The target is a bacterial plasmid stabilization system protein.

Target sequence: MYQVIVLPKALKDLSNLDKSIAKRVTDKLMWLSDKIETINPLALKSNLSGFYKLKIGGYRALYDIDHIKKIIYVHKIGHRKEIYKY

Starting antibody Fv, with each chain numbered sequentially: VH: QVQLQQSGAELVKPGASVKISCKASGVTFKYYYINWVKQRPGKGLEWIGQILPDDGSTNYNGKFKGKATLTADKSSSTAYMQLSSLSSEDSAVYFCARYLYIINSQDGIYWGQGTSVTVSS VL: DIQMTQTTSSLSASLGDRVTISCRASQDIYDFLNWYQQKPDGTVKLLIYYADYLNSGVPSRFSGSGSGTDYSLTISNLEQEDIATYFCQQANFLFSTFGGGTKLEIK

Predicted structure:
Amino acid sequence: MYQVIVLPKALKDLSNLDKSIAKRVTDKLMWLSDKIETINPLALKSNLSGFYKLKIGGYRALYDIDHIKKIIYVHKIGHRKEIYKY
Amino acid sequence: QVQLQQSGAELVKPGASVKISCKASGVTFKYYYINWVKQRPGKGLEWIGQILPDDGSTNYNGKFKGKATLTADKSSSTAYMQLSSLSSEDSAVYFCARYLYIINSQDGIYWGQGTSVTVSS
Amino acid sequence: DIQMTQTTSSLSASLGDRVTISCRASQDIYDFLNWYQQKPDGTVKLLIYYADYLNSGVPSRFSGSGSGTDYSLTISNLEQEDIATYFCQQANFLFSTFGGGTKLEIK
């Protein structure tokens, strides 16, 4: 089972979401920690190469993975229309 | 192993200020928060606020705005809380707690031993 | 601001008993709730996070339940080491508040 660390920027993103949406995101991140070894993560390209996306309805969580330490780092959380603006 | 060491007990006069420290030793991890909690004798726990030592950003319980000021020295992994304009209601044990936000485990939460502050005339 | 209320300030039970400690939030906190144990020597330890997840190293006789505004900590098969005060905490990412605590004594 991988640990899912929510980095400070993503934690601030969570704090700014409606609480019902923040719960849905949190539940999906719990699911990811359990399932990461059995799924094919959705890789991103270009300037976001090395990152993956997790779909939560209209929202996305942007993460990368340290397979040696078995850690998922969540970098950003936001609506799909805004998450890729860097 | 992560350990939190708080500064020693303080005996201070009304109207003074006090600054207590919380040093995190062991593995330095730049993504953790330091939380501060007040406990008066026979009372429950009150959250004061938190600081991210990496960039100094803070969040306060509104009850403690103007009373508590949180700072940190990233290079020494030490957080500080200053309490100003002390009164008898500030006599309490003050805890720091290290918090790393982990969705599926809270292995990143450790409490310091507490610092007793006594305000006496 | 969210207020956390533990209406039972103290509770007395026998070894081997099952007890339930209640915590109420002033508004829906969407399972963002932790439970802490404070031993008589003052040390504080996280027991339960996200309403019902058991923290690493915590005995399985501890469990959390509830949703919305009403949450509970259950301790089954009480042991002597469970003499402590138990606090709930609303932990909404960058902000938190604590309940008043429930002191558990064993007869």

All structures and binding outcomes here were predicted by computation, not measured.

The first mutant, heavy Leu52→Phe, changed a CDR-H2 residue that rested against target Pro8. The replacement was predicted to be deleterious. Phenylalanine still touched Pro8 but reached nothing new, so its ring may simply have fitted less well.

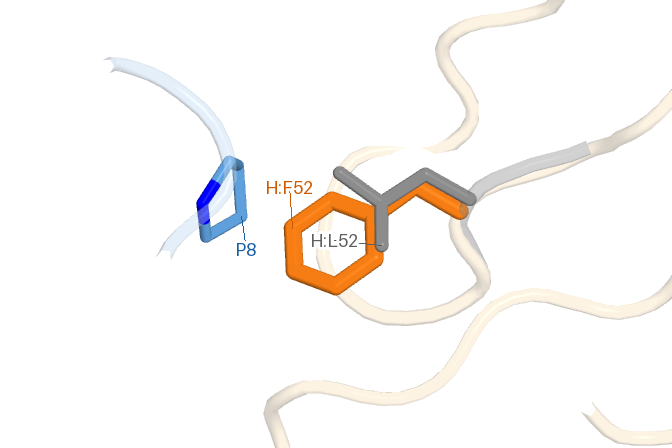
Heavy Leu52→Phe beside target Pro8, with the old side chain gray, the new one orange and the target blue. The close-ups each come from a single predicted structure, whose polar contacts are dashed; the description keeps to bonds found in a majority of the models.

In heavy Asp54→Glu + light Asp52→Asn + light Asn92→Asp, only Asn92 had been in contact, grazing target Lys19. Predicted affinity increased, and this mutant became the current lead. Asp92 formed a salt bridge with Lys19, and heavy Phe29 gained contact with target Tyr73. The charge pair is a plausible explanation, though it was not tested alone.

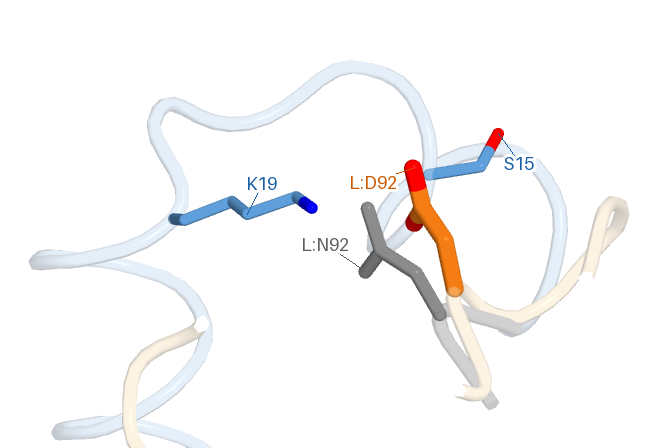
Light Asn92→Asp with target Ser15 and Lys19.

Heavy Leu52→Tyr + heavy Tyr101→Trp + light Tyr30→Trp enlarged three side chains. These had touched target Pro8, Leu11, and Lys19, Ser20 and Lys23, respectively, and Tyr101 also made a backbone hydrogen bond to target Val6. Predicted affinity decreased sharply. Those contacts survived and Trp101 added packing on Val6 and Leu14, but heavy Asn104 lost its bond to the target Val4 backbone. The extra bulk may have displaced neighboring residues.

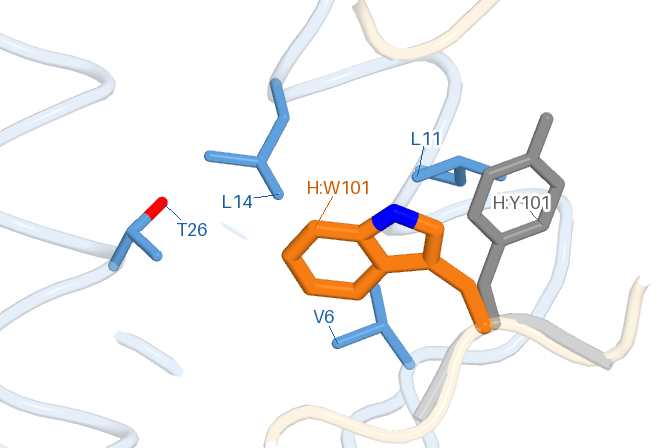
Heavy Tyr101→Trp with target Val6, Leu11, Leu14 and Thr26.

Next came heavy Ile103→Leu + light Asp92→Gly. Besides its backbone bond to target Val4, Ile103 had nestled among Val4, Val6, Thr26, Leu29 and Met30, while Asp92 paired with target Lys19. The mutant was predicted to impair binding severely. Leucine missed Val6 and glycine gave up the salt bridge, and either loss could have mattered.

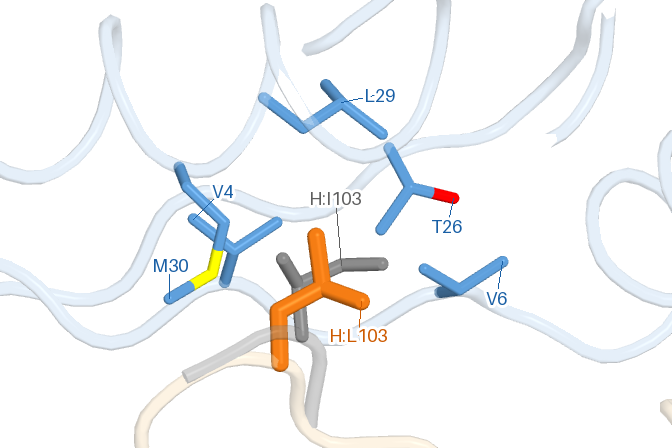
Heavy Ile103→Leu among target Val4, Val6, Thr26, Leu29 and Met30.

Heavy Ile103→Val + heavy Asn104→Phe + light Phe93→Leu altered the same isoleucine, an asparagine bonded to the backbone of target Tyr2 and Val4, and a ring lying on target Leu11, Leu14, Ser15 and Ala22. Predicted affinity decreased. The antibody shifted on the target: Val103 made no steady contact, Phe104 touched only Val4, and Leu93 missed Ala22. Heavy Tyr101 also lost its backbone bond, suggesting that CDR-H3 had slipped from the target strand.

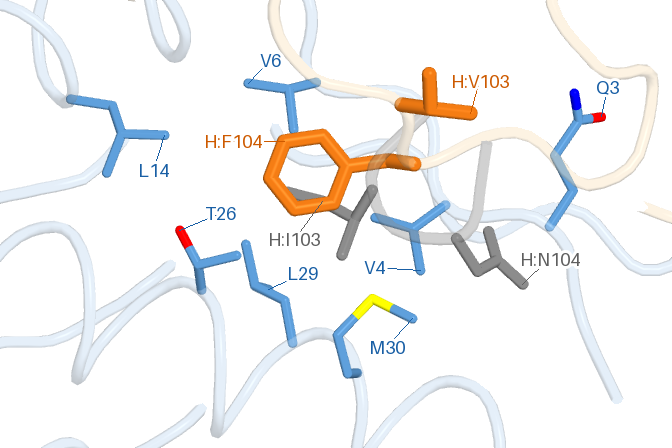
Heavy Asn104→Phe + heavy Ile103→Val near target Gln3, Val4, Val6 and Met30.

Heavy Leu100→Asp + light Tyr50→Phe + light Leu94→Tyr followed. Leu100 had touched target Ile5, and Leu94 target Leu11, Lys12 and Ser15. Tyr50 had lain on target Thr26 and Met30, hydrogen bonding to Asp27 and the Lys23 backbone. The combination was predicted to be strongly deleterious. Asp100 and Tyr94 made no steady contacts, while Phe50 kept its packing but had no hydroxyl for bonding. The cost was probably shared.

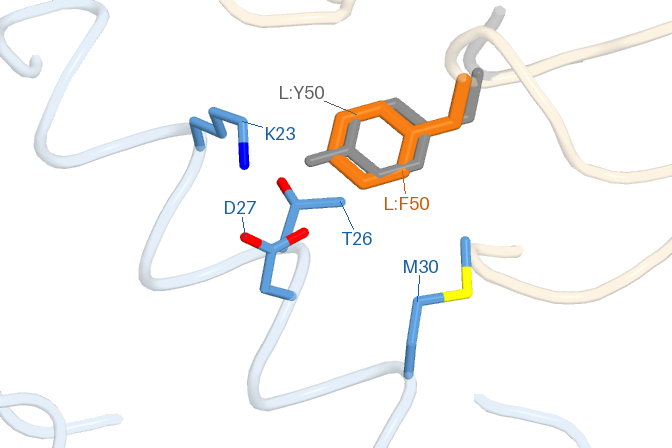
Light Tyr50→Phe with target Lys23, Thr26, Asp27 and Met30.

Light Tyr50→Asp + light Asp92→Ala replaced that same tyrosine and the partner of target Lys19. There was a large decrease in predicted affinity. Asp50 lost steady contact, and Ala92 only brushed Lys19. Beyond the missing ring and salt bridge, a carboxylate near target Asp27 may have been repelled.

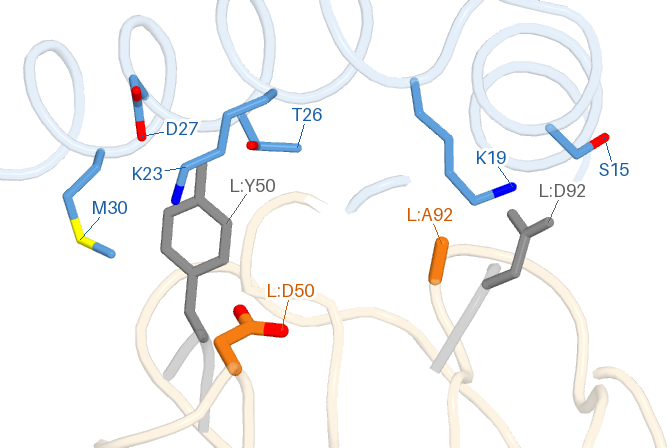
Light Tyr50→Asp + light Asp92→Ala near target Lys19, Lys23, Asp27 and Met30.

Light Tyr30→Phe + light Tyr50→Trp exchanged two rings on the target helix, one over Lys19, Ser20 and Lys23, the other beside Asp27. This was predicted to impair binding. Phe30 kept its contacts, whereas Trp50 packed on Thr26 and Met30 without either hydrogen bond, making position 50 the likelier cause.

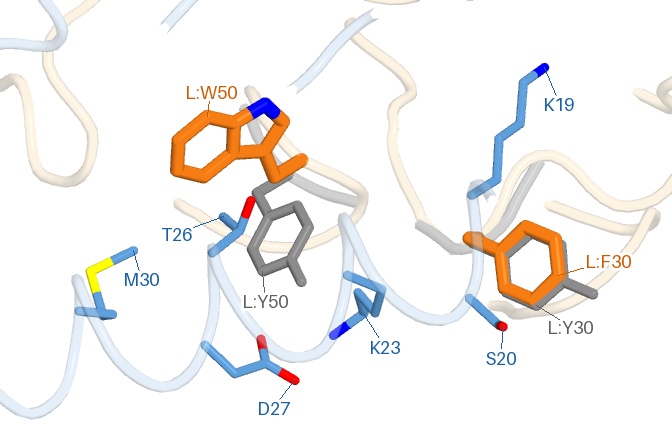
Light Tyr50→Trp + light Tyr30→Phe along the target from Lys19 to Met30.

Heavy Leu100→Ile + light Tyr53→Lys changed residues touching target Ile5 and Met30, respectively. The pair was predicted to be beneficial and was carried into the current lead. Ile100 only grazed Ile5, and Lys53 still lay against Met30, as lysine's long hydrocarbon stem allows. The contacts did not explain the gain.

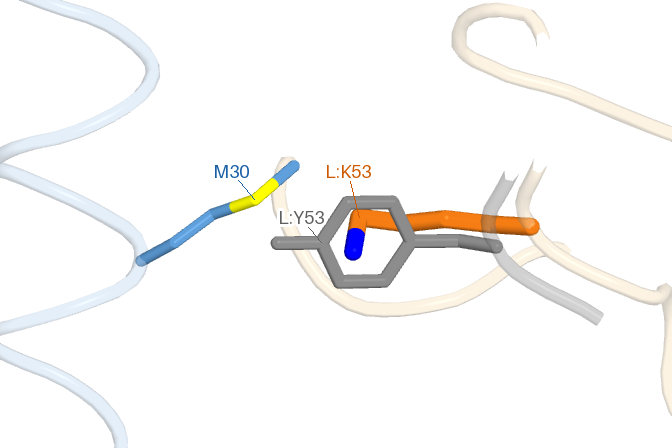
Light Tyr53→Lys beside target Met30.

Heavy Leu52→Ile returned to the contact with target Pro8. Predicted affinity decreased. Isoleucine still reached the proline, but heavy Tyr31 lost target Leu7. Since both a ring and an isomer had fared worse, leucine's particular shape seemed to matter.

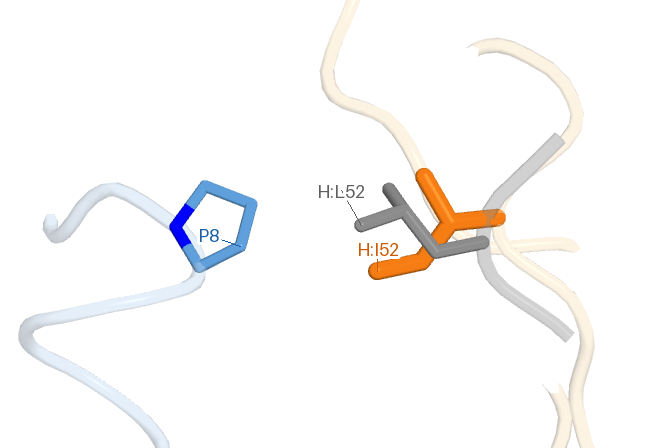
Heavy Leu52→Ile beside target Pro8.

Heavy Tyr31→Asp removed a CDR-H1 ring that covered target Leu7 and Pro8. It was predicted to be deleterious. Aspartate hardly reached Pro8, and nearby heavy Phe29 lost target Ile5, Leu7 and Tyr73. A short, charged side chain probably suited this nonpolar patch poorly.

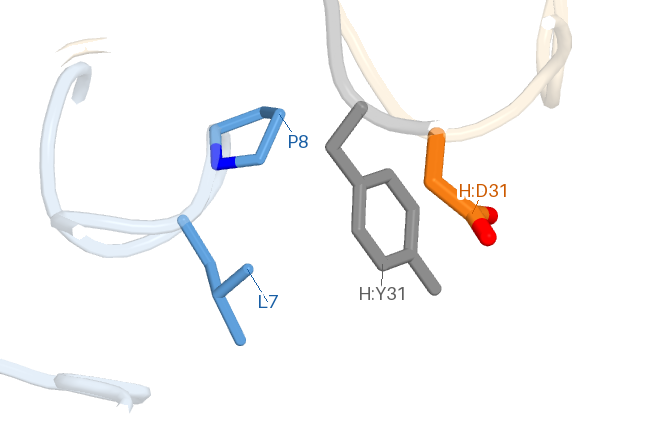
Heavy Tyr31→Asp with target Leu7 and Pro8.

Heavy Leu52→Val + light Tyr50→Ser shortened the residue on target Pro8 and the tyrosine bonded to target Lys23 and Asp27. The mutant was predicted to impair binding. Valine retained Pro8, but serine made no steady contact, and light Asp31 lost its salt bridge to Lys23. A hydroxyl without the ring's reach was apparently insufficient.

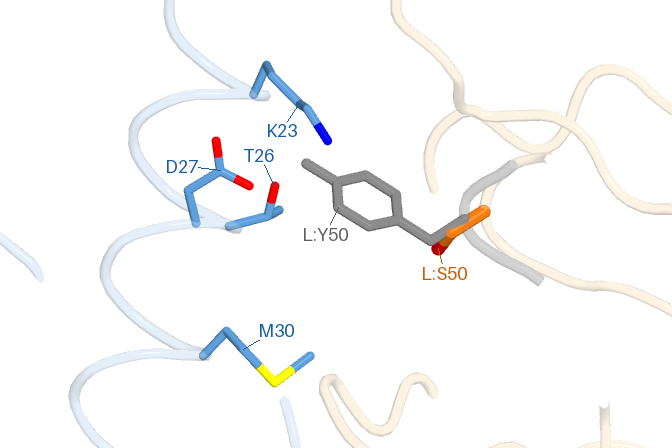
Light Tyr50→Ser with target Lys23, Thr26, Asp27 and Met30.

Light Tyr30→Gln + light Tyr50→Glu + light Phe93→Ile removed three rings that together spanned the target's helical surface from Leu11 to Met30. Predicted affinity decreased greatly. No reliable binding arrangement emerged, so new contacts could not be assigned. Losing so much aromatic surface at once was a likely cause.

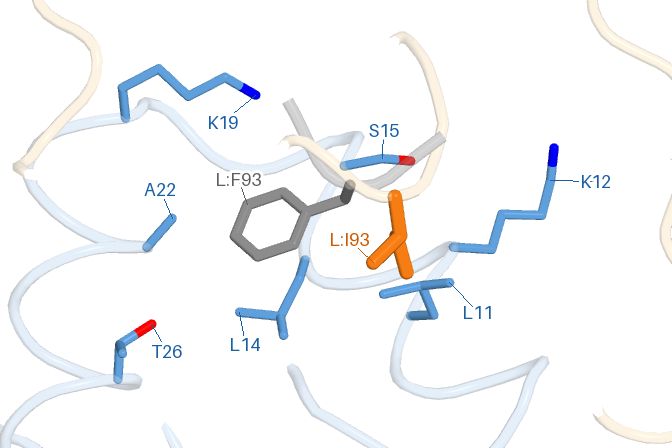
Light Phe93→Ile, overlaid on the earlier design's pose, near target Leu11, Leu14, Ser15 and Ala22.

In heavy Tyr101→Val + light Lys53→Arg, the tyrosine had touched target Leu11 and bonded to the Val6 backbone, and the lysine had touched target Met30. The pair was predicted to be highly deleterious. Those contacts all persisted, but heavy Phe29 lost target Ile5, Leu7 and Tyr73. A smaller residue at 101 may have changed how the heavy loops sat, though arginine could also have contributed.

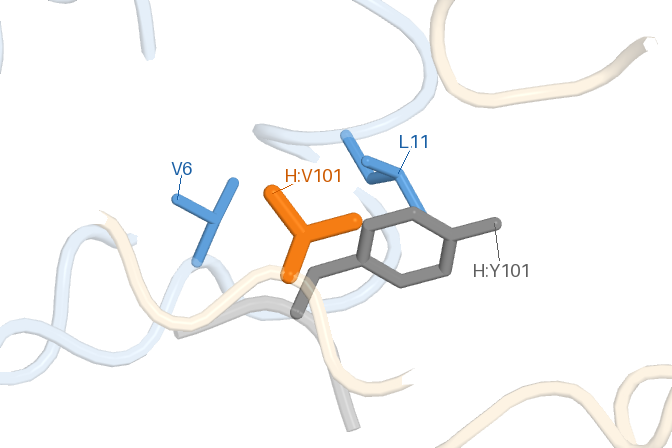
Heavy Tyr101→Val with target Val6 and Leu11.

Heavy Asn104→Phe was then tested alone. The asparagine had hydrogen bonded to target Ser33 and the backbone of Tyr2 and Val4. Predicted affinity decreased steeply. Phenylalanine touched only target Met1, and heavy Ile103 lost Thr26. An amide can satisfy exposed backbone groups as a phenyl ring cannot, which probably explains the loss.

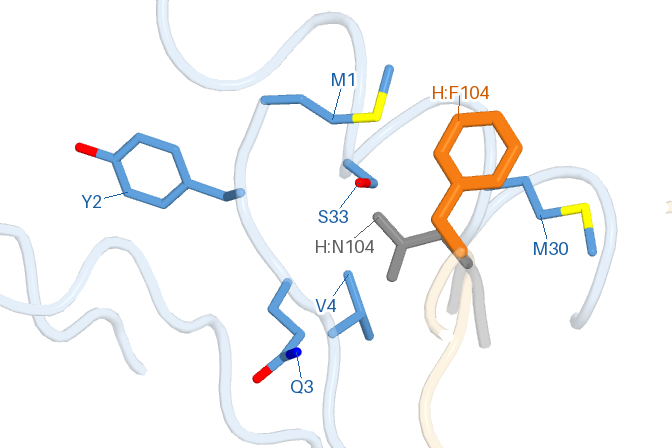
Heavy Asn104→Phe near target Met1, Tyr2, Val4 and Ser33.

Light Tyr30→Ala + light Phe32→Tyr + light Phe93→Trp altered the rings over target Lys19, Ser20 and Lys23; Ala22, Lys23 and Thr26; and Leu11, Leu14, Ser15 and Ala22, respectively. The mutant was predicted to be neutral, and the current lead was retained. Ala30 lost Ser20, and Trp93 kept only the two leucines. Tyr32, however, gained hydrogen bonds to Thr26 and the backbone of Ala22 and Lys23, perhaps offsetting those losses.

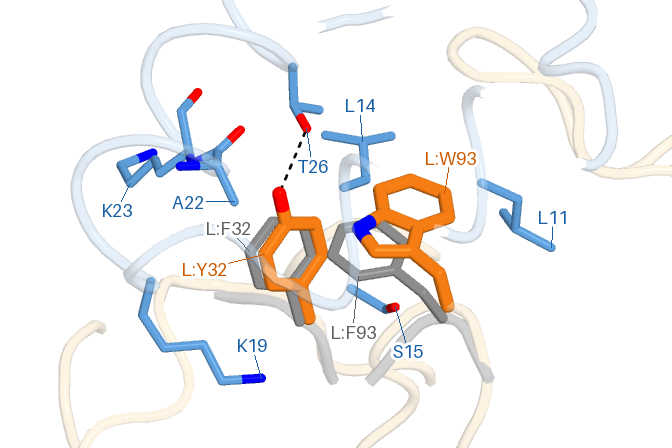
Light Phe93→Trp + light Phe32→Tyr near target Leu11, Leu14, Ala22, Lys23 and Thr26.

Heavy Gln106→Gly changed a CDR-H3 residue with no steady target contact. It was predicted to improve binding and became the current lead. Glycine made no contact either, so the effect was presumably indirect, perhaps through easing a turn in the loop.

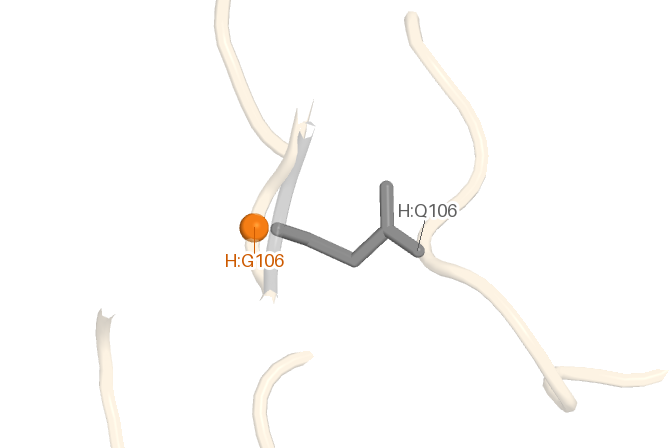
Heavy Gln106→Gly, with no target residue close enough to be drawn.

This was the best design overall, with a confidently modelled interface and a predicted affinity far above that of the starting antibody. It carried heavy Asp54→Glu + Leu100→Ile + Gln106→Gly and light Asp52→Asn + Tyr53→Lys + Asn92→Asp.

Final sequence: VH: QVQLQQSGAELVKPGASVKISCKASGVTFKYYYINWVKQRPGKGLEWIGQILPEDGSTNYNGKFKGKATLTADKSSSTAYMQLSSLSSEDSAVYFCARYIYIINSGDGIYWGQGTSVTVSS VL: DIQMTQTTSSLSASLGDRVTISCRASQDIYDFLNWYQQKPDGTVKLLIYYANKLNSGVPSRFSGSGSGTDYSLTISNLEQEDIATYFCQQADFLFSTFGGGTKLEIK

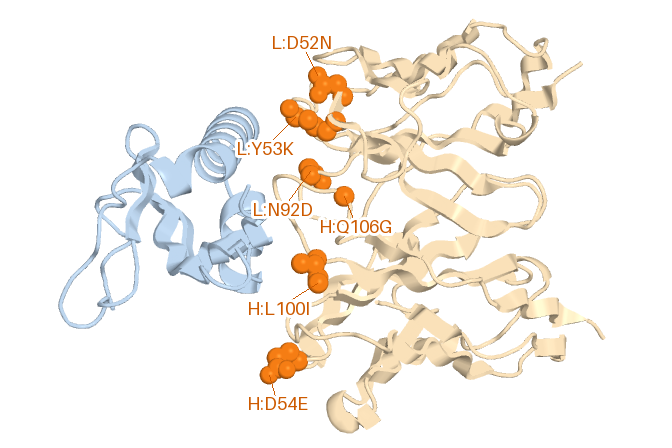
The final complex, with the target pale blue, the antibody pale orange and the side chains that differ from the start as orange spheres.

Taken together, the predictions favored a CDR-H3 paired with the target's N-terminal strand. Heavy Tyr101 and Ile103 supplied backbone bonds and nonpolar packing, and heavy Asn104 supplied an amide for the target backbone and Ser33. Around target Leu7 and Pro8, they favored a ring at heavy 31 and leucine at heavy 52. Single replacements supported the choices at heavy 31, 52 and 104, as well as glycine at heavy 106.

On the target helices, the evidence came from combined replacements. It favored tyrosine at light 50, offering both a ring for Thr26 and Met30 and a hydroxyl for Asp27, along with aromatics at light 32 and 93 and aspartate at light 92 facing Lys19. Light Asp31, never varied, paired with target Lys23. The changes to avoid, by these predictions, were putting acids against nonpolar patches or near target Asp27, trading hydrogen-bonding groups for bulk, and removing several rings at once.